Nanobody variants against acylphosphatase-1

The target is acylphosphatase-1 from Xenopus tropicalis.

Target sequence: MAEEEPISVDYEVFGKVQGVFFRKYTQAEGNRLGLVGWVRNTDTGTVTGQLQGPSEKVREMQIWLQKKGSPKSRITKAQFQNERRIKKLEHSTFSICK

Starting nanobody (each chain is numbered sequentially): DVQLVESGGGLVQPGGSLRLSCAASGFTFSLFDLGWFRQAPGKEREFIGAITSGGSSTFYAVSVKGRFTISRDNSKNTLYLQMNSLRPEDTAVYYCAAEYYDESGGGRGIEYWGQGTLVTVSS

A model of the two together, with the target as the first chain:
């Protein structure tokens, strides 16, 4: 991995994203890319969370959240906010939250 | 009442095999996507694989790919996990879970979890 500073990005994903293992596939993809953070279902039927890691891998994960998701999901949009550089990762794992 | 009940856990030597079962009741099993998870002591629950309701798509986390196989038998309402080439790091409580997208539920999903079965791989 390059030695550049990691970044942190928050996200919210809209569409058919609950009841389709979306959070679980998100954890698996985050782990595959070496990212840390978290993912949860919201009370409004969306999925939200945070990604942290190398910028190249975060960008790959953002594309996955916009265009792929889990097999039964249908993503209408993904929103990202609070992007910032961080000195060190703020999570040790990629967690599925309630 | 909904139940997911895992069984088949136990003590096994490294390199050995186990087959876990998850028996489901109280819901229309064939409509649900299903998956296996594990939680090692002191660790967070890890998603290790899934199989879709139609059975046409399977997924495996990189940590288990090539060693574990997921299958489902809708006639028996049972999800299976075949674990081969077991390693000490596979020691965990294994859980099954089911999810269903409820089109009439305003975009909210339905999710059920089992109670877990312990697998110990002792070197």
């Amino acid at each position: 991995m390059a030695e550049e500073e990691p970044i942190s990005v928050d996200y919210e994903v809209f569409g058919k994203v609950q009841g389709v293992f979306f959070r679980k596939y998100t954890q698996a993809e985050g782990n595959r890319l070496g990212l840390v953070g978290w993912v949860r279902n919201t009370d409004t039927g969306t999925v939200t969370g945070q990604l942290q890691g190398p910028s190249e891998k975060v960008r790959e994960m953002q594309i996955w959240l916009q265009k792929k998701g889990s097999p039964k999901s249908r993503i209408t949009k993904a929103q990202f906010q609070n992007e910032r550089r961080i000195k060190k990762l703020e999570h040790s794992t990629f967690s599925i939250c309630k | 009442d909904v139940q997911l009940v895992e069984s088949g856990g136990g003590l096994v030597q490294p390199g050995g095999s186990l087959r876990l079962s998850c028996a489901a009741s109280g819901f229309t099993f064939s409509l649900f996507d299903l998956g296996w998870f594990r939680q090692a002591p002191g660790k967070e629950r890890e998603f290790i694989g899934a199989i879709t309701s139609g059975g046409s798509s399977t997924f495996y986390a990189v940590s288990v790919k090539g060693r574990f196989t997921i299958s489902r038998d809708n006639s028996k309402n049972t999800l299976y996990l075949q674990m081969n080439s077991l390693r000490p790091e596979d020691t965990a409580v294994y859980y099954c879970a089911a999810e269903y997208y409820d089109e009439s539920g305003g975009g909210r999903g339905i999710e059920y979890w089992g109670q877990g079965t312990l697998v110990t791989v002792s070197s």

All structures and binding outcomes here are computed predictions about the interface, and none has been checked by experiment.

1. What does Gly109→Tyr, in the binder's CDR3, do to the starting design? The candidate is expected to be a far weaker binder. In the parent sequence, the backbone of Gly109 forms a hydrogen bond with target Gln18, but with tyrosine there is no reliable model of the complex. Glycine takes little room and allows unusual backbone angles, and the loop may need either property here. The starting design remains the parent.

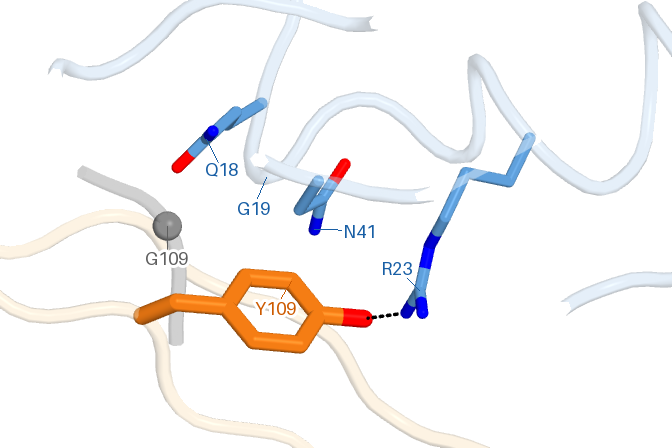
Gly109→Tyr is shown with the old residue in gray, the new side chain in orange, and target Gln18, Gly19, Arg23 and Asn41 in blue. Each close-up shows one of several predicted models, with close polar atoms joined by dashes; the text goes by what most predictions agree on, which may be fewer bonds.

2. How does Asp33→Tyr, in CDR1, compare with the parent? It comes out about level in the prediction and is not kept. Asp33 rests against target Phe21 and forms a salt bridge with target Lys72. Tyrosine gives up that bridge, but retains Phe21, reaches target Val20 and hydrogen-bonds to the backbone of target Pro71. Elsewhere, binder Ser53 loses its hydrogen bond to Lys72, and binder Glu99 and Tyr101 lose theirs to target Gly19. The gains and losses appear to cancel.

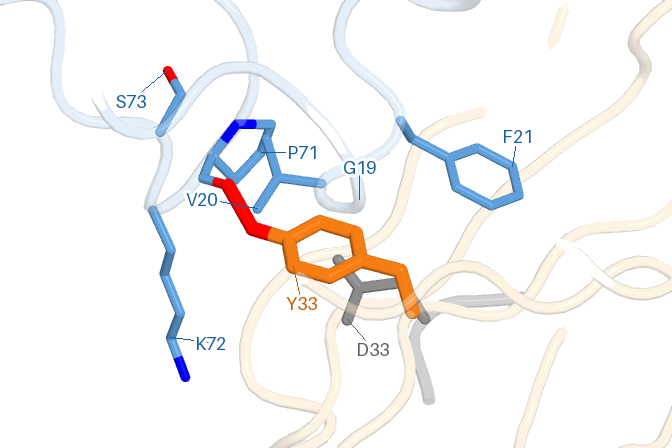
Asp33→Tyr is shown with target Gly19, Val20, Phe21, Pro71 and Lys72.

3. What follows from Ala50→Ile in CDR2? This candidate falls far behind in the prediction and is set aside. The methyl group of Ala50 sits against the rings of target Phe21 and Tyr25, whereas the isoleucine variant cannot be placed on the target with confidence. Both side chains are nonpolar, so the likely difficulty is size: a larger, branched group may not fit against these rings.

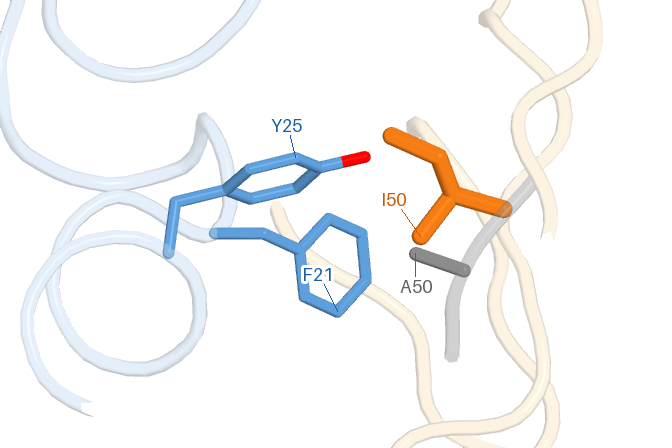
Ala50→Ile appears beside target Phe21 and Tyr25.

4. How does the binder fare with Glu99→Met in CDR3? It is expected to be a much weaker binder, so the parent stands. Glu99 accepts hydrogen bonds from the backbone of the target loop at Gly19, Val20 and Phe21, and forms salt bridges with Arg23 and Lys24 in the adjoining helix. It also lies against Gly19, Phe21 and Lys24. With methionine, no dependable binding arrangement emerges, probably because an uncharged, largely nonpolar side chain cannot replace the carboxylate's polar interactions.

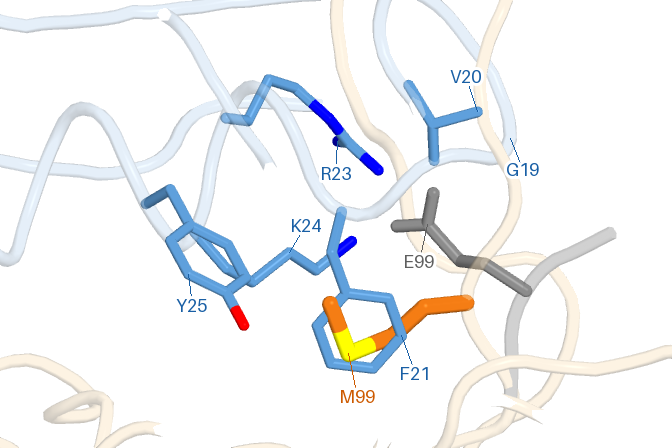
Glu99→Met is overlaid on the parent's pose, with target Gly19, Val20, Phe21, Arg23 and Lys24.

5. Where does Asp33→Pro, in CDR1, leave the design? It comes out far behind in the prediction, and the parent is unchanged. Aspartate contacts target Phe21 and Lys72, while the proline complex is too uncertain to describe. Tyrosine lost the salt bridge at no clear cost, so the missing charge is unlikely to be the whole explanation. Proline restricts the backbone and removes its amide hydrogen, which may distort this part of the binder.

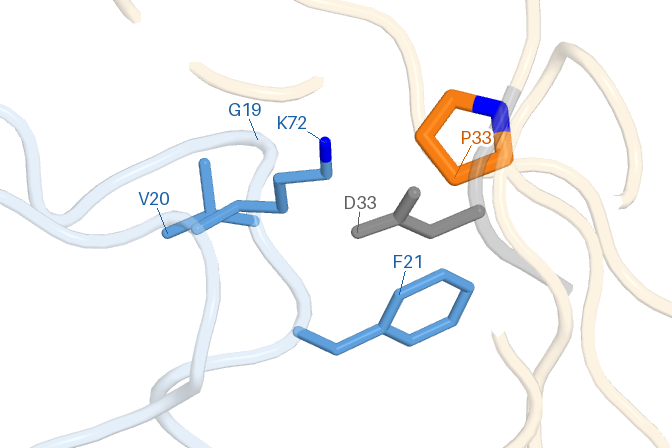
Asp33→Pro is drawn with target Gly19, Val20, Phe21 and Lys72.

6. What is the effect of Glu99→Leu in CDR3? A far weaker binder is expected, and the mutation is dropped. Glutamate engages the target backbone from Gly19 to Phe21 and the charges of Arg23 and Lys24, but the leucine variant finds no convincing placement. As with methionine, hydrophobic bulk seems a poor match for a site lined with backbone amides and positive charges.

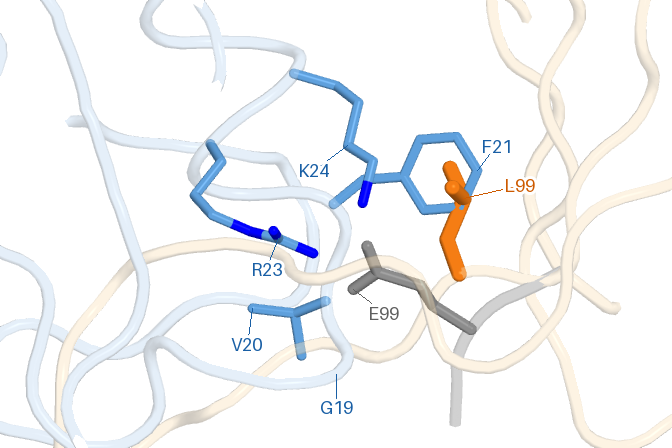
Glu99→Leu is laid onto the parent's pose beside target Gly19, Val20, Phe21, Arg23 and Lys24.

7. What happens with Gly35→Arg in CDR1? The prediction puts it far behind the parent sequence, which is retained. Gly35 only grazes target Phe21, and with arginine the position of the binder becomes uncertain. A long, positive side chain could crowd Phe21 or be repelled by nearby target Lys24. A residue that makes little contact may still matter for the space it leaves.

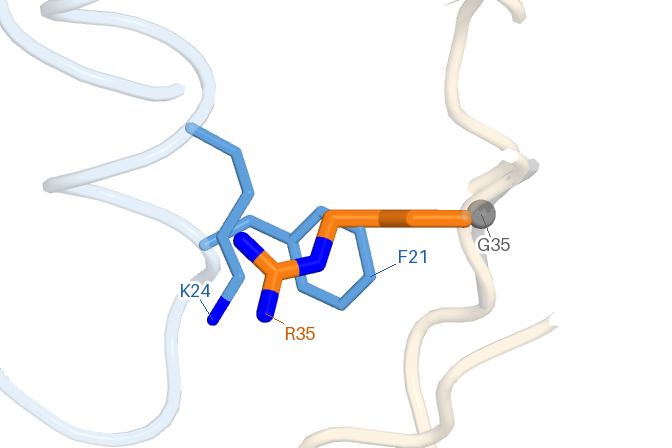
Gly35→Arg is superimposed on the parent's pose, with target Phe21 and Lys24.

8. How does Ala97→Leu, at the base of CDR3, perform? Predicted binding is essentially unchanged, and alanine stays. Ala97 scarcely reaches target Phe21, while leucine settles against both Phe21 and Lys24. Binder Asp33 also gains packing with target Lys72, and binder Phe37 with target Ile96. In exchange, Phe37 parts from Phe21, binder Thr52 parts from target Pro71, and binder Glu99 loses its hydrogen bond to target Gly19. The extra bulk seems to redistribute contacts without a net benefit.

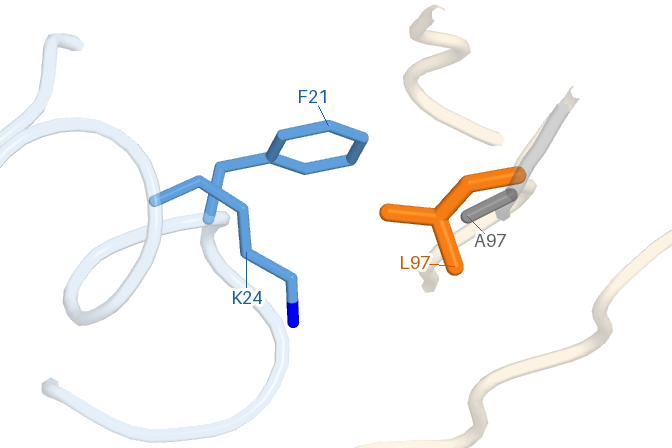
Ala97→Leu is seen next to target Phe21 and Lys24.

9. What comes of Tyr101→Asp in CDR3? The candidate is expected to be a weaker binder and is not carried forward. Tyr101 leans on target Lys16 and makes a backbone-to-backbone hydrogen bond with target Gly19. Aspartate still touches both residues, but that hydrogen bond disappears, as does the one between binder Tyr100 and Gly19. No salt bridge to Lys16 appears in return. The loss of backbone pairing with the target loop plausibly accounts for the decline.

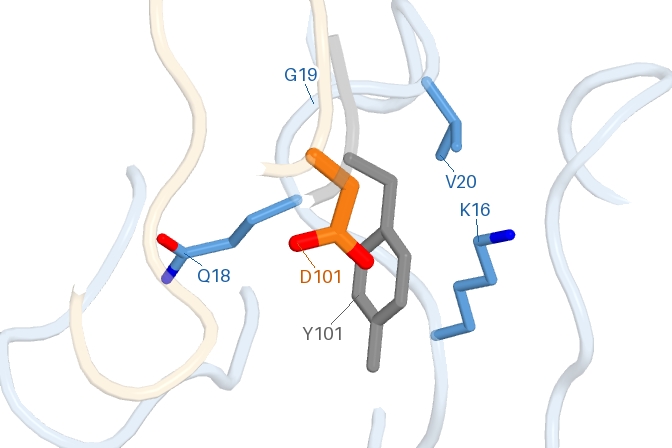
Tyr101→Asp is shown with target Lys16, Gln18, Gly19 and Val20.

10. How does Glu99→Gln, in CDR3, compare? It comes out far behind in the prediction, so glutamate remains. The parent's hydrogen bonds to the target loop and salt bridges to target Arg23 and Lys24 give way to a complex that cannot be modelled reliably. Glutamine has nearly the same shape as glutamate and can still form hydrogen bonds, so this comparison points to the negative charge as the important feature.

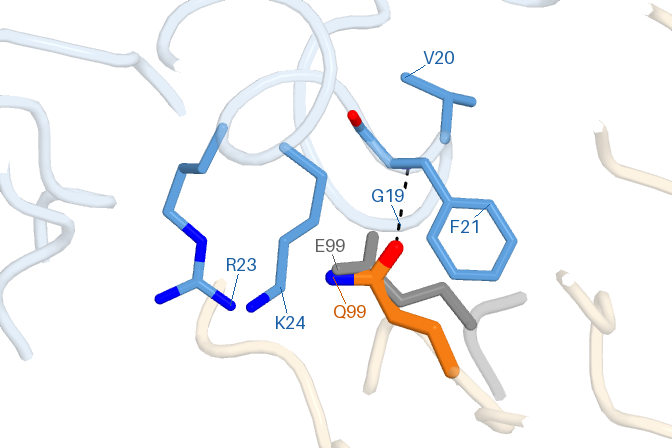
Glu99→Gln appears with target Gly19, Val20, Phe21, Arg23 and Lys24.

11. What does Ser53→Asp do in CDR2? This candidate is expected to be a stronger binder, and it becomes the parent sequence. Serine forms a hydrogen bond with Lys72, in a target loop, and aspartate replaces it with a salt bridge. Giving the lysine's positive amino group an oppositely charged partner at this position is the likely source of the gain.

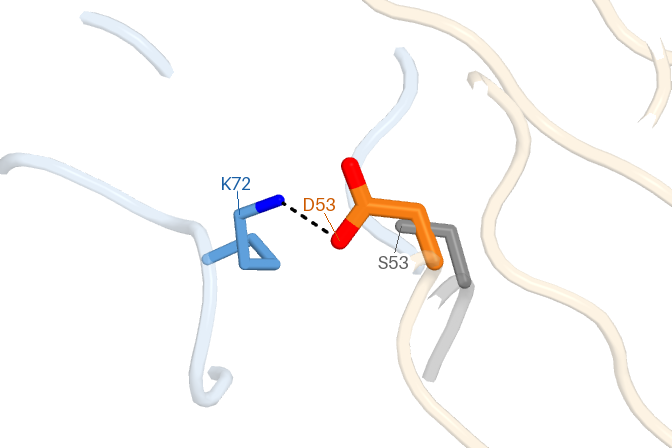
Ser53→Asp is drawn beside target Lys72.

12. What is the result of Glu99→Ala in CDR3? It lands far behind the new parent in the prediction and is discarded. Glu99 still bonds to the target backbone from Gly19 to Phe21 and pairs with Arg23 and Lys24. Alanine's methyl group can do neither, and the variant yields no trustworthy complex. Methionine, leucine, glutamine and alanine differ in size and polarity, which suggests that their shared problem is the missing carboxylate.

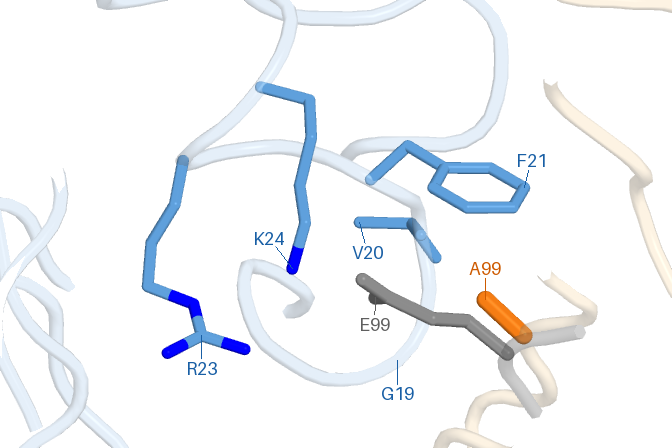
Glu99→Ala is shown among target Gly19, Val20, Phe21, Arg23 and Lys24.

13. How does the design respond to Asp33→Ser in CDR1? It comes out ahead in the prediction, and Ser33 joins Asp53 in the parent sequence. Before this mutation, Asp33 touches target Phe21 but no longer forms its original salt bridge with target Lys72. Serine touches Phe21 as well, so the contacts do not explain the gain. One possibility is that a small, neutral side chain is easier to bury beside an aromatic ring than an unpaired charge.

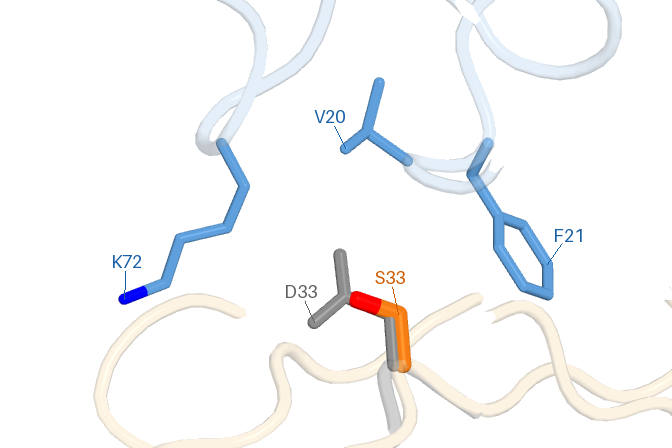
Asp33→Ser is seen with target Val20, Phe21 and Lys72.

14. What follows from Gly54→Asp in CDR2? A stronger binder is expected, and the mutation is carried forward with Ser33 and Asp53. Gly54 has no consistent contact with the target, whereas Asp54 forms a salt bridge with target Lys72 alongside binder Asp53. Neighbouring acidic side chains probably give the flexible lysine a more favorable negative patch to rest against.

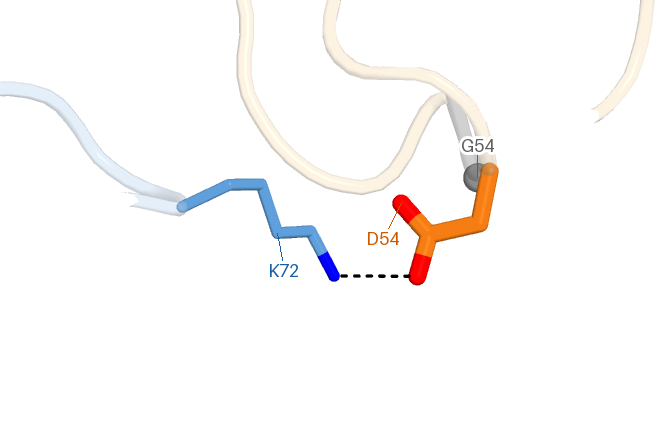
Gly54→Asp appears next to target Lys72.

15. Where does Asp53→Thr, in CDR2, place the candidate? It comes out far behind in the prediction, and Asp53 is retained. The salt bridge from this position to target Lys72 shrinks to a glancing contact. Farther away, binder Phe47 loses touch with target Ala28, and binder Tyr100 loses its backbone hydrogen bond to target Gly19. Asp54 apparently cannot make up for its neighbour, and the distant losses suggest that the binder sits somewhat differently.

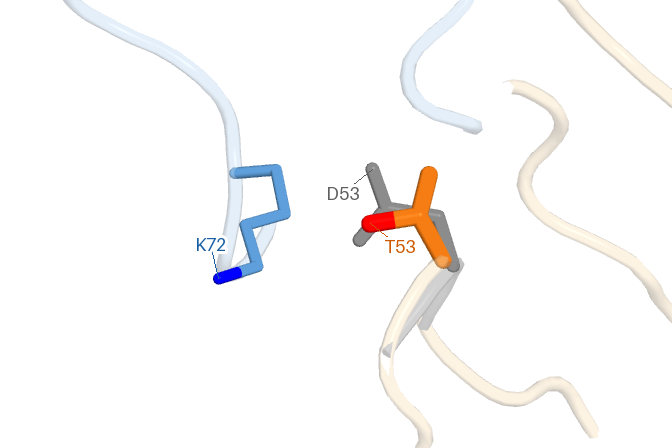
Asp53→Thr is shown with target Lys72.

16. What happens with Thr52→Tyr in CDR2? The candidate is expected to be a much weaker binder, so threonine stays. Thr52 fits against target Pro71 and Lys72, while tyrosine keeps Lys72 and exchanges Pro71 for Phe21. Binder Phe37, Phe47 and Ala50 lose their packing with target Phe21, Ala28 and Tyr25, respectively. A hydrogen bond gained between binder Glu44 and target Thr93 does not compensate. The large ring may be prying the nonpolar surfaces apart.

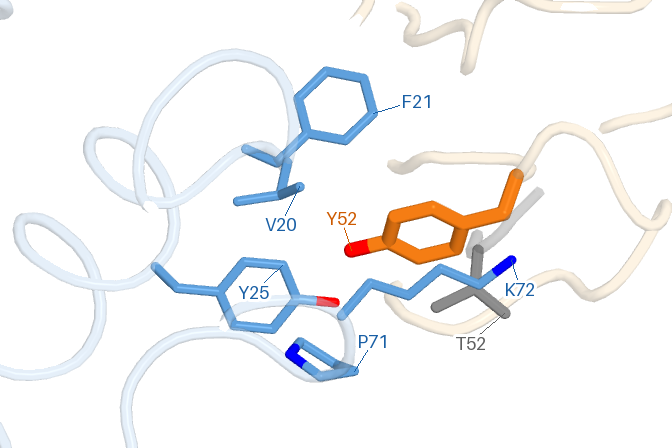
Thr52→Tyr is drawn with target Val20, Phe21, Tyr25, Pro71 and Lys72.

The best design in the series carries Asp33→Ser, Ser53→Asp and Gly54→Asp, and it is expected to be a far stronger binder than the starting nanobody.

Final sequence: DVQLVESGGGLVQPGGSLRLSCAASGFTFSLFSLGWFRQAPGKEREFIGAITDDGSSTFYAVSVKGRFTISRDNSKNTLYLQMNSLRPEDTAVYYCAAEYYDESGGGRGIEYWGQGTLVTVSS

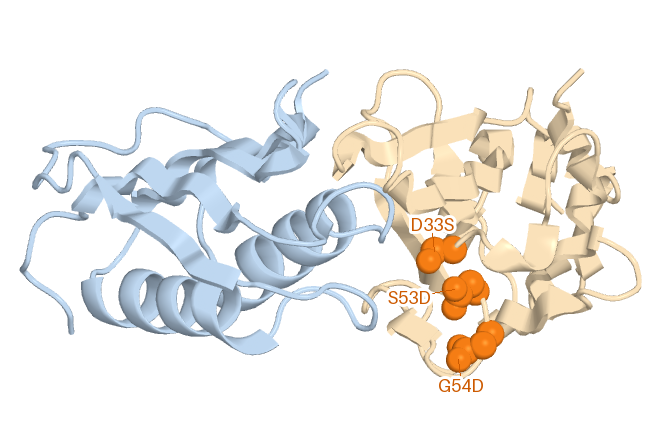
The whole final complex is shown with the target in pale blue, the binder in pale orange, and the side chains that differ from the start as orange spheres.

Against this target, the predictions favor glutamate at binder position 99, where it meets the target backbone from Gly19 to Phe21 and the charges of Arg23 and Lys24. Binder Glu111 pairs with the same basic residues. Nearby, they favor keeping binder Gly109 and Tyr101, in a CDR3 whose backbone bonds to target Gln18 and Gly19. Target Lys72 is best served by aspartates at binder positions 53 and 54, with the compact Thr52 alongside. With Asp53 present, serine is preferred to aspartate at position 33.

In the modelled complex, binder Phe37, Phe47, Ala50 and Phe59 provide a nonpolar surface for target Phe21, Tyr25 and Ala28, although the binder's phenylalanines were not varied. The predictions argue against neutral replacements for Glu99, proline at 33, threonine at 53, aspartate at 101, and the bulkier side chains tried at 35, 50, 52 and 109. Tyrosine at 33 and leucine at 97 are tolerated in the starting design, but bring no predicted advantage.